Substitutions in a nanobody against a bacterial HxlR family regulator

A proline in one of the target's loops was the landmark of this site, with several side chains from the starting nanobody's CDR2 gathered around its ring. The target was a bacterial DNA-binding transcriptional regulator of the HxlR family. All structures and binding outcomes here were computed, so none should be taken as a laboratory result.

Target sequence: MLDQIGSKWAVLVMGELGRHGARRFTELRQHLGGISEKMLTQTLRTLERDGLILRTVYPEAPIRVEYELTPLGQTLRGPLKALTEWSTQHIEEVVDARQKYDERTRK

Starting nanobody: EVQLVESGGGLVQAGGSLRLSCAASGFSVSDYVMTWYRQAPGKEREWVAAITSTGMINYADSVKGRFTISRDNSKNTVYLQMNSLKPEDTAVYYCNVQEVRPNDSVEEYWGQGTQVTVSS

Predicted complex (target, then binder):
């Protein structure tokens, strides 16, 4: 559970859906620069399987598919925002600690 | 093996009605998007109506109010009820099943079609 919803792409996908509402696959991929089609596909499948997003298929020509946060998915916006804010506030401190560890353990 | 067999086509006078059937095998019609298309001679294939796995329905503007798509899960069959038929409805009608993947790509299968001819 935490490995999946705590992944970089899961956080970013849920963030995009939270800010903009329902989105198509191509819109998500465009906005999340650097994500591969395979990675976005797997991320969406995982989030859908966990009940955090809803996939809706509309009977149109061509077929339209949209993704949006479920009520359960919406409950994660606060926790993820808090984690992102902590990361932003402490990133330099974390990087410094990592560099000291790497220098100490380098071989 | 996925199979779609259309039936119910024929010759009908303008203003008349026909009911098309699409009998499916190898999959459940309730799990996929089922779509009717039609193609008149010399024209491109035209989307007519669709029903999704969740039961959402849509129609092309040219048939809205005259045609009704439905399905019977116990018979694994999709129907197209066509009322108030016009000569311009003359076409081969095709049943189609579509599996829509997360990346919006579609895997689809087609029936062989059934001829509908509407005389004036």
């Amino acid at each position: 559970m935490l490995d999946q919803i705590g992944s970089k792409w899961a956080v970013l996908v849920m963030g995009e859906l939270g800010r903009h509402g329902a989105r198509r696959f191509t819109e998500l991929r465009q906005h999340l620069g650097g994500i591969s089609e395979k990675m976005l596909t797997q991320t969406l499948r995982t989030l859908e399987r966990d009940g955090l997003i809803l996939r809706t298929v509309y009977p149109e020509a061509p077929i339209r598919v949209e993704y949006e946060l479920t009520p359960l998915g919406q409950t994660l916006r606060g926790p993820l925002k808090a984690l992102t804010e902590w990361s932003t506030q402490h990133i330099e401190e974390v990087v410094d600690a990592r560099q000291k560890y790497d220098e100490r353990t380098r071989k | 093996e996925v199979q779609l067999v259309e039936s119910g086509g024929g010759l009908v006078q303008a203003g008349g009605s026909l009911r098309l059937s699409c009998a499916a095998s190898g999959f459940s019609v309730s799990d996929y998007v089922m779509t009717w298309y039609r193609q008149a001679p010399g024209k491109e294939r035209e989307w007519v109506a669709a029903i999704t796995s969740t039961g959402m329905i849509n129609y092309a503007d040219s048939v809205k109010g005259r045609f009704t798509i439905s399905r019977d899960n116990s018979k694994n069959t999709v129907y197209l009820q066509m009322n108030s038929l016009k000569p311009e409805d003359t076409a081969v009608y095709y049943c189609n099943v579509q599996e829509v993947r997360p990346n919006d790509s579609v895997e689809e299968y087609w029936g062989q079609g059934t001829q509908v001819t509407v005389s004036s």

Residues are numbered sequentially along each chain, without an antibody scheme. That proline, the target's Pro59, met the binder's Ala50, Thr52, Met56 and Asn58. The binder's Trp47 and Val33 lay further along the same target loop, while CDR3 reached across to the neighboring strands and helices. A script chose the substitutions, and each design was built on the running best and compared with it.

Gln98→Ala + Arg101→Tyr, both in CDR3, ranked better than the start. The glutamine had rested against the target's Ile63, which alanine only grazed. Arginine had hardly met the target's Arg55, whereas tyrosine made a backbone hydrogen bond to it. Elsewhere, the binder's Thr52 lost contact with the target's Val57. The new bond, or the removal of a positive charge near Arg55, may have helped, but neither substitution could be credited alone. Both were carried forward.

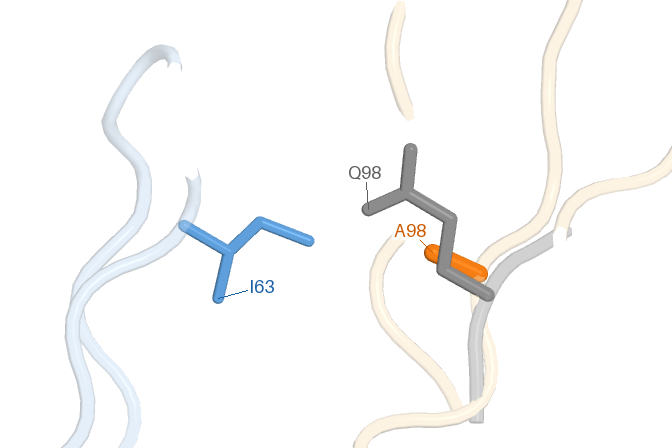
Gln98→Ala beside the target's Ile63, with the old side chain in gray, the new one in orange and the target in blue. Dashes in these pictures mark polar contacts in a single prediction; some don't hold up in repeat predictions, and the text doesn't count them.

Ala50→Leu, in CDR2, made a far poorer predicted binder and was dropped. Alanine's methyl group had sat against the target's Pro59, and with leucine the model could not place the nanobody reliably. The likely reading was that a longer, branched side chain had no room so close to a rigid proline ring.

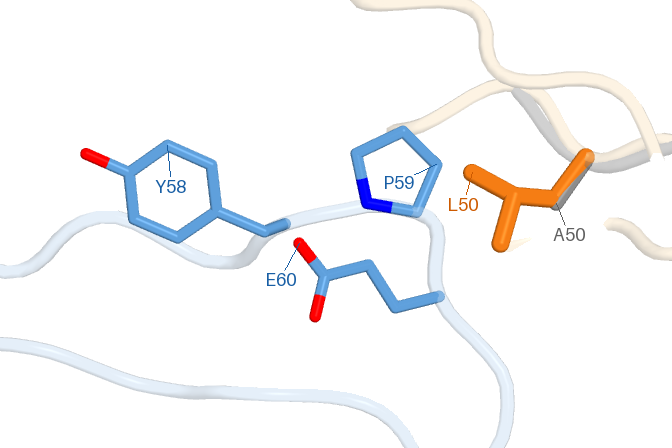
Ala50→Leu laid onto the earlier design's pose, with the target's Tyr58, Pro59 and Glu60.

With Ile57→Trp + Asn103→Ile, the nanobody was less likely to bind, by the model, and the running best stood. At position 57 in CDR2, both side chains only brushed the target's Pro59. In CDR3, Asn103 had lain against the target's Phe25 and Glu37 and hydrogen-bonded to the glutamate. Isoleucine, whose side chain cannot donate a hydrogen bond, kept just the Phe25 contact. That was a plausible cost, although the tryptophan could also have contributed.

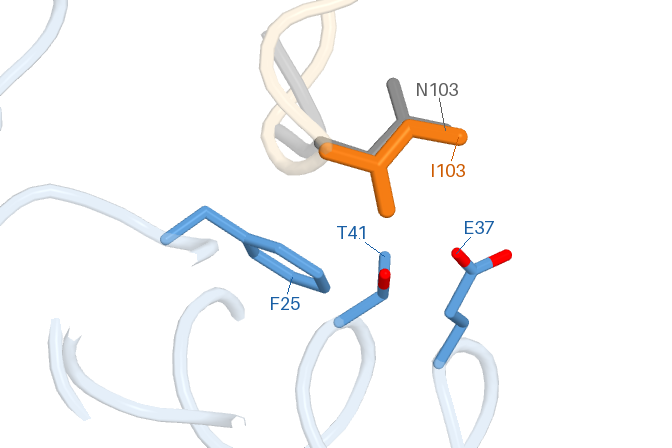
Asn103→Ile with the target's Phe25, Glu37 and Thr41.

Met56→Phe ranked worse and was not kept. In the running best, this CDR2 methionine lay along the target's Thr56, Tyr58 and Pro59. Phenylalanine touched the same residues, and the binder's Thr52 even regained the target's Val57, so the contacts did not explain the decline. A flexible methionine may simply have followed this surface better than a flat ring.

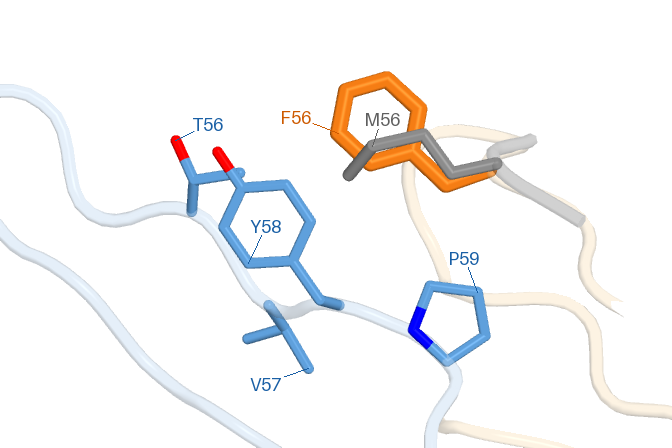
Met56→Phe with the target's Thr56, Val57, Tyr58 and Pro59.

Ala50→Phe + Asp104→Val was predicted to destabilize the complex severely, and both were discarded. No dependable binding arrangement emerged. The pair put a large ring where alanine had met the target's Pro59, and it removed the CDR3 carboxylate that had formed a salt bridge with the target's Arg24. Crowding at position 50 would agree with the leucine result, but the cost of losing the salt bridge could not be separated from it.

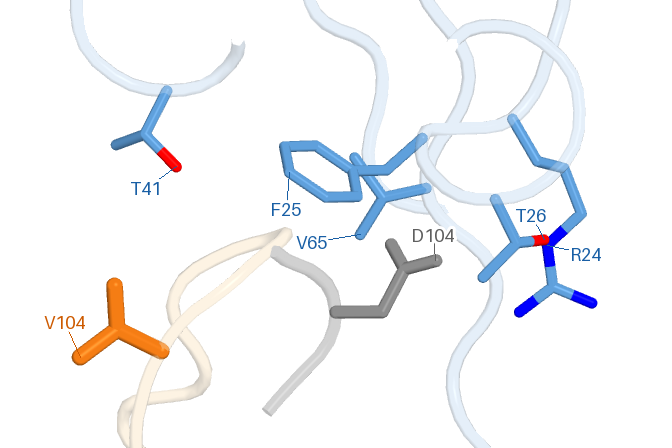
Asp104→Val laid onto the earlier design's pose, with target residues including Arg24, Phe25 and Thr26.

Asn103→Trp gave a poorer predicted binder, so asparagine stayed. The indole still lay against the target's Phe25 and Glu37, but the hydrogen bond to Glu37 was gone. The binder's neighboring Pro102 also lost its backbone hydrogen bond to the target's Tyr67, which suggested that accommodating the large ring had shifted this part of CDR3.

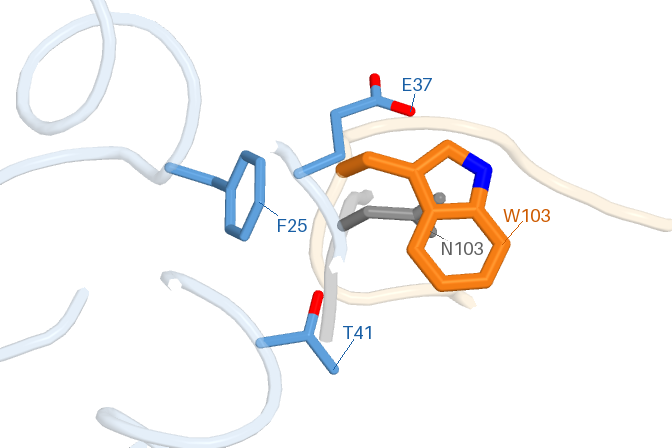
Asn103→Trp beside the target's Phe25, Glu37 and Thr41.

The design carrying Ile57→Gly ranked far worse and was set aside. Isoleucine had made only glancing contact with the target's Pro59, yet with glycine the model found no convincing way to seat the binder. So small a contact could hardly account for that. Glycine removes side-chain packing and frees the backbone, so it may have loosened the CDR2 segment that presented Met56 and Asn58 to the target.

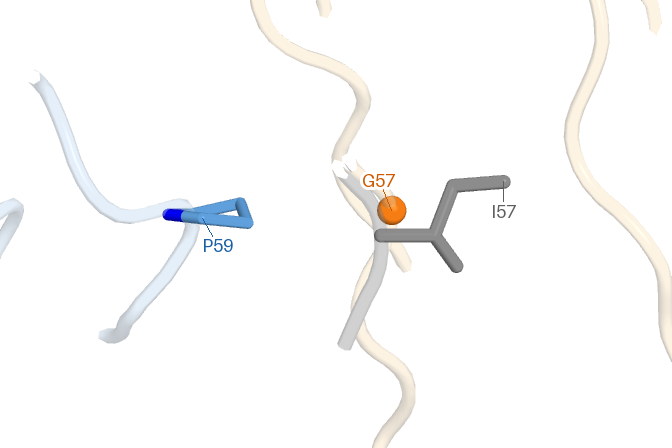
Ile57→Gly near the target's Pro59.

Asn103→Ser left the ranking about the same and was not adopted. Serine reproduced asparagine's contacts with the target's Phe25 and Glu37, including the hydrogen bond to the glutamate. A hydroxyl can donate to a carboxylate much as an amide can, so a small polar side chain appeared to be enough here.

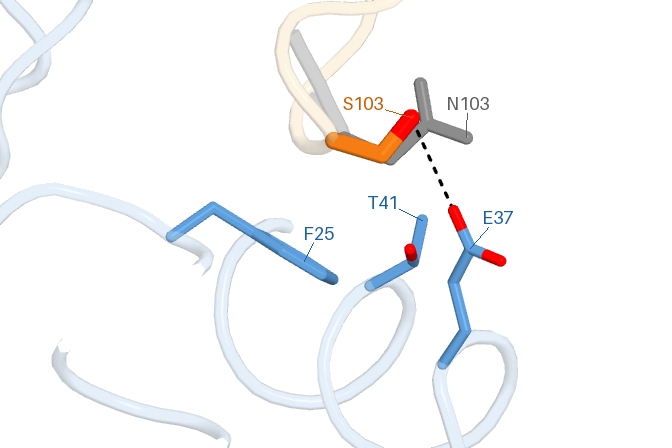
Asn103→Ser with the target's Phe25, Glu37 and Thr41.

Met56→Tyr was predicted to destabilize the complex, and methionine was retained. Like phenylalanine, tyrosine kept the contacts with the target's Thr56, Tyr58 and Pro59 and brought the binder's Thr52 back against the target's Val57. Again no missing contact explained the result. Since the ring fared worse with or without a hydroxyl, its shape or stiffness seemed the likelier problem.

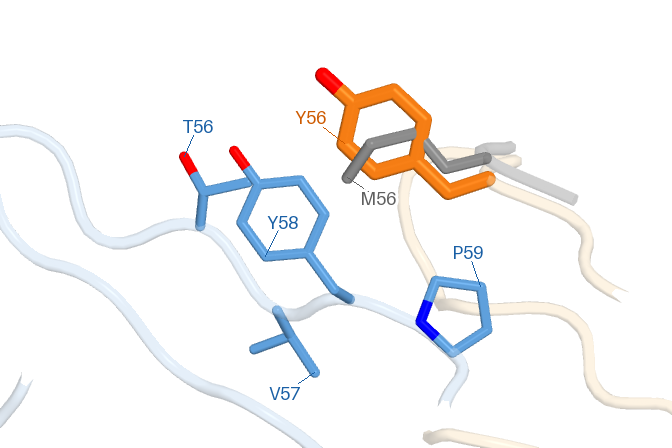
Met56→Tyr alongside the target's Thr56, Val57, Tyr58 and Pro59.

Val33→Ile + Asn58→His made binding much less likely, by the model, and neither was carried forward. Val33, in CDR1, had touched the target's Ile63. Asn58, in CDR2, had rested on the target's Pro59 and hydrogen-bonded to its backbone. The variant had no trustworthy placement from which to read new contacts. Histidine's different reach might have broken that bond, but this design alone could not assign the blame.

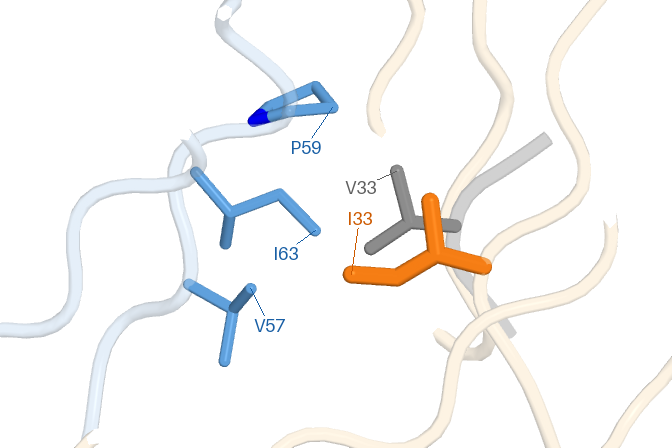
Val33→Ile, from the paired substitution, with the target's Val57, Pro59 and Ile63.

Tyr101→Met produced about as good a predicted binder as the running best, which kept its tyrosine. Methionine only skimmed the target's Arg55, and the backbone hydrogen bond disappeared. Neither that bond nor the aromatic ring therefore looked essential. The earlier gain might have come from removing the binder's Arg101 or from introducing Ala98, and that question stayed open.

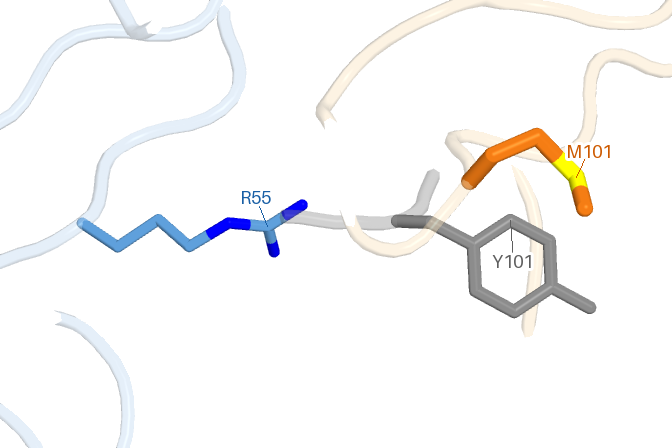
Tyr101→Met next to the target's Arg55.

Val33→Ile on its own ranked about level with the running best, and valine remained. Both side chains met the target's Ile63, so this hydrophobic contact tolerated an extra carbon without profiting from it. That pointed to Asn58→His as the probable cause of the earlier pair's large decline, although histidine was never tried alone.

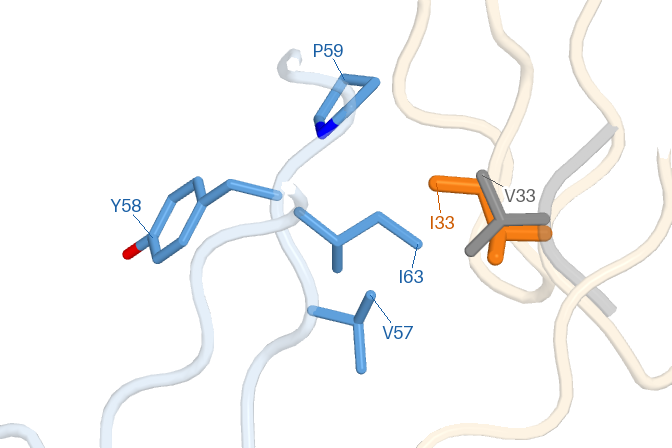
Val33→Ile with the target's Val57, Tyr58, Pro59 and Ile63.

Asn103→Tyr ranked worse and was rejected. Tyrosine stayed in contact with the target's Phe25 and Glu37 but made no hydrogen bond to the glutamate, perhaps because its hydroxyl sat too far out on a rigid ring. The pattern at this position was consistent: serine preserved the bond and the ranking, while the designs with isoleucine, tryptophan or tyrosine lost the bond and ranked lower.

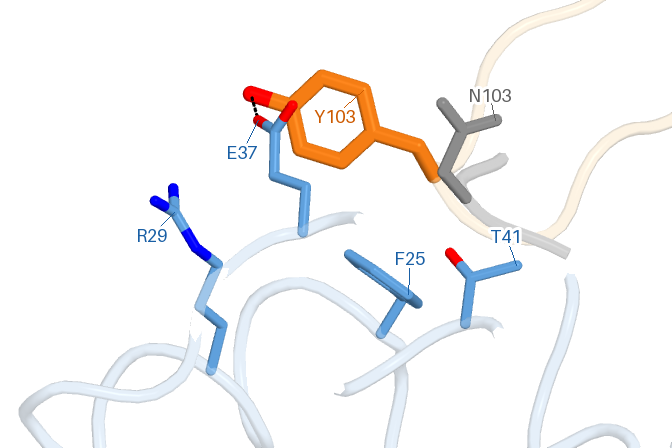
Asn103→Tyr with the target's Phe25, Arg29, Glu37 and Thr41.

Pro102→Tyr was predicted to stabilize the complex, and this design became the running best. The CDR3 proline had touched the target's Thr41 and made a backbone hydrogen bond to its Tyr67. Tyrosine kept both interactions and extended along the target helix to Leu44, Arg45 and Glu48, while also lying against Arg55 and Tyr67 on the target's strands. It added a hydrogen bond to Glu48 as well. The ring probably filled space between helix and strands that proline could not reach, with the glutamate offering a natural partner for its hydroxyl.

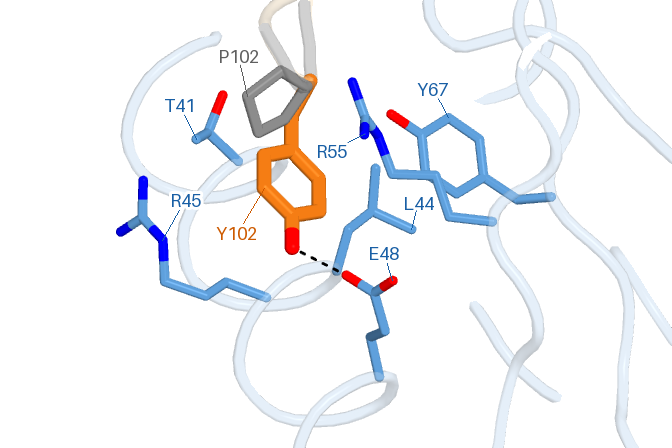
Pro102→Tyr with the target's Thr41, Leu44, Arg45, Glu48, Arg55 and Tyr67.

Ser30→Gly, in CDR1, was about as likely to bind as the new running best, by the model, and was not taken up. Neither residue held a lasting contact with the target, so removing the side chain had no evident interaction to disturb.

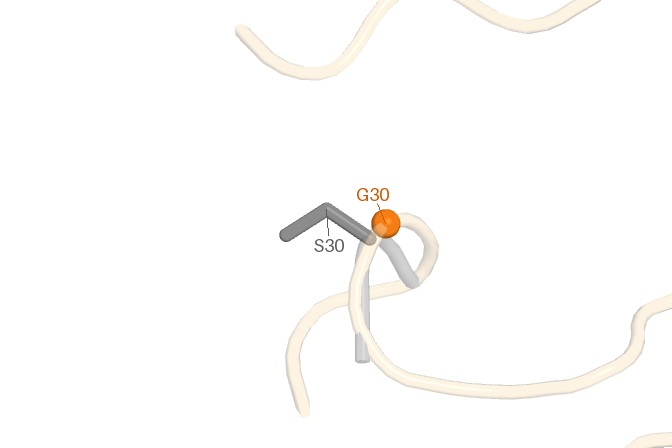
Ser30→Gly, with no target residue close enough to be drawn.

Ser28→Thr + Thr52→Val made little difference to the ranking, and neither was kept. Position 28, in CDR1, had no consistent contact before or after. In CDR2, Thr52 by now lay against the target's Val57 and Pro59, and valine did the same. Valine has nearly threonine's shape, with a methyl in place of the hydroxyl, so this contact seemed to depend more on shape than on polarity.

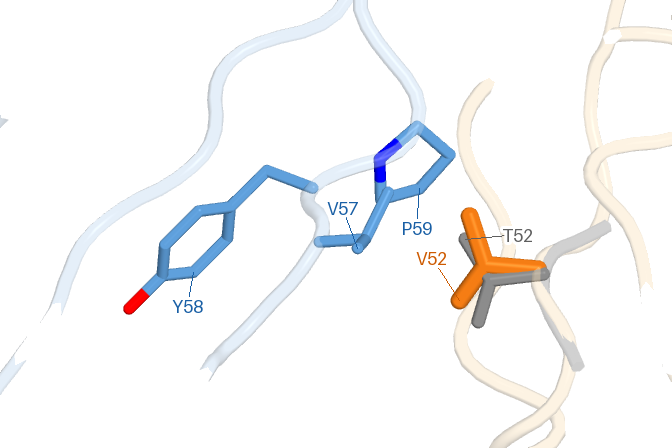
Thr52→Val beside the target's Val57, Tyr58 and Pro59.

With Ser105→Arg, the predicted stability of the complex was essentially unchanged, and serine stayed. Neither side chain engaged the target steadily from this CDR3 position. Arginine's extra length and positive charge apparently found no partner.

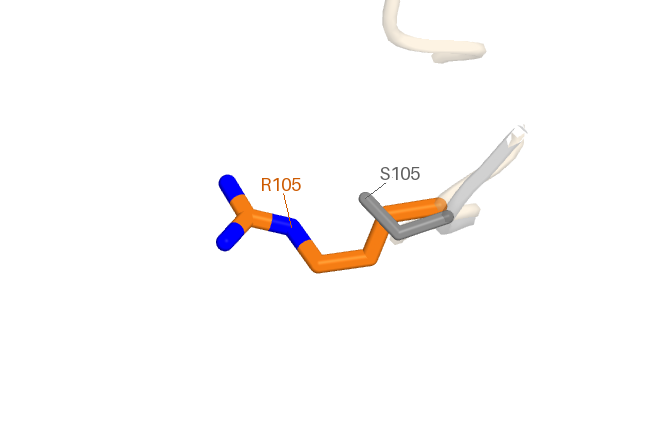
Ser105→Arg, with no target residue near enough to show.

Glu99→Ile yielded a comparable predicted binder and was not carried forward. Exchanging an acid for a branched hydrocarbon is a large chemical change, but neither made a persistent contact with the target, even though the adjacent Val100 in CDR3 did.

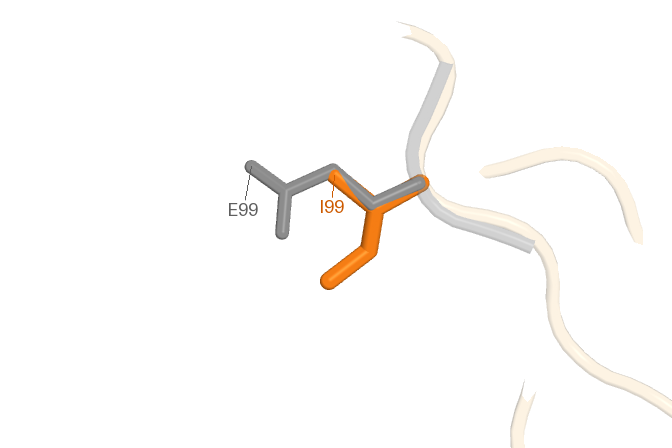
Glu99→Ile, with no target residue within drawing range.

Thr54→Ser ranked about the same, leaving the running best in place. This CDR2 position had no stable contact with the target in either form, and the lost methyl group seemed to matter little.

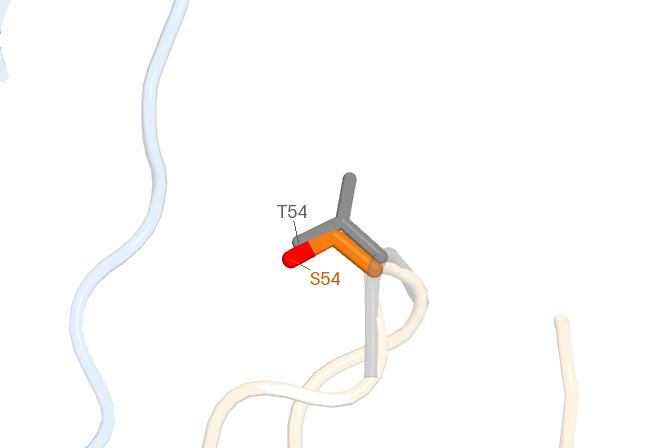
Thr54→Ser, with no target residue close enough to appear.

The best design overall carried Gln98→Ala + Arg101→Tyr + Pro102→Tyr. It ranked far better than the starting nanobody, and its interface was predicted with confidence.

Final nanobody: EVQLVESGGGLVQAGGSLRLSCAASGFSVSDYVMTWYRQAPGKEREWVAAITSTGMINYADSVKGRFTISRDNSKNTVYLQMNSLKPEDTAVYYCNVAEVYYNDSVEEYWGQGTQVTVSS

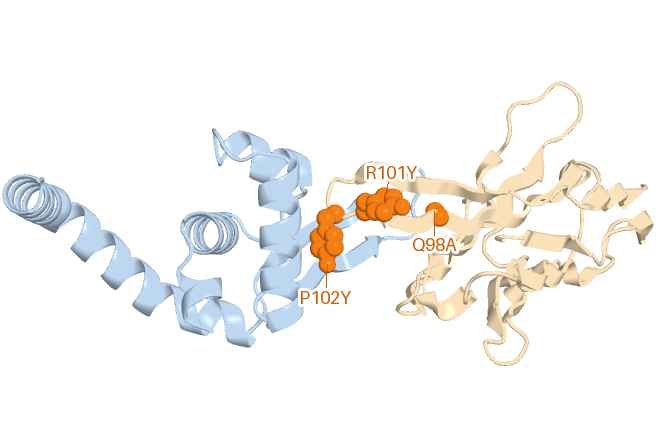
The whole final complex, with the target in pale blue, the binder in pale orange and the side chains that differ from the start as orange spheres.

Taken together, the predictions favored a binder that fitted closely around the target's Pro59 loop. On the binder, that meant a very small side chain at 50, methionine over an aromatic ring at 56, and asparagine at 58 to bond with the target backbone. Threonine or valine served at 52, and Ile57 seemed worth keeping for structural support. Valine or isoleucine at 33 covered the target's Ile63. The framework's Trp47 lay against the target's Glu60 and Ala61 but was never varied.

In CDR3, the clearest preference was for tyrosine at 102, spanning the target's helix and strands and bonding to its Glu48. The binder's Val100 and Tyr101 made backbone hydrogen bonds to the target's Arg55, though methionine did about as well at 101. Position 103 favored small polar asparagine or serine beside the target's Phe25. That preference was established before Tyr102 arrived, however, and the final interface no longer showed either Asn103's hydrogen bond to the target's Glu37 or Asp104's salt bridge to its Arg24.

The predictions argued against bulk at binder position 50, aromatic rings at 56 or 103, glycine at 57 and probably histidine at 58. They gave no reward for the substitutions at positions that lacked a steady contact. A larger side chain was most clearly favored where it reached new target surface and found a polar partner while keeping that position's existing contacts.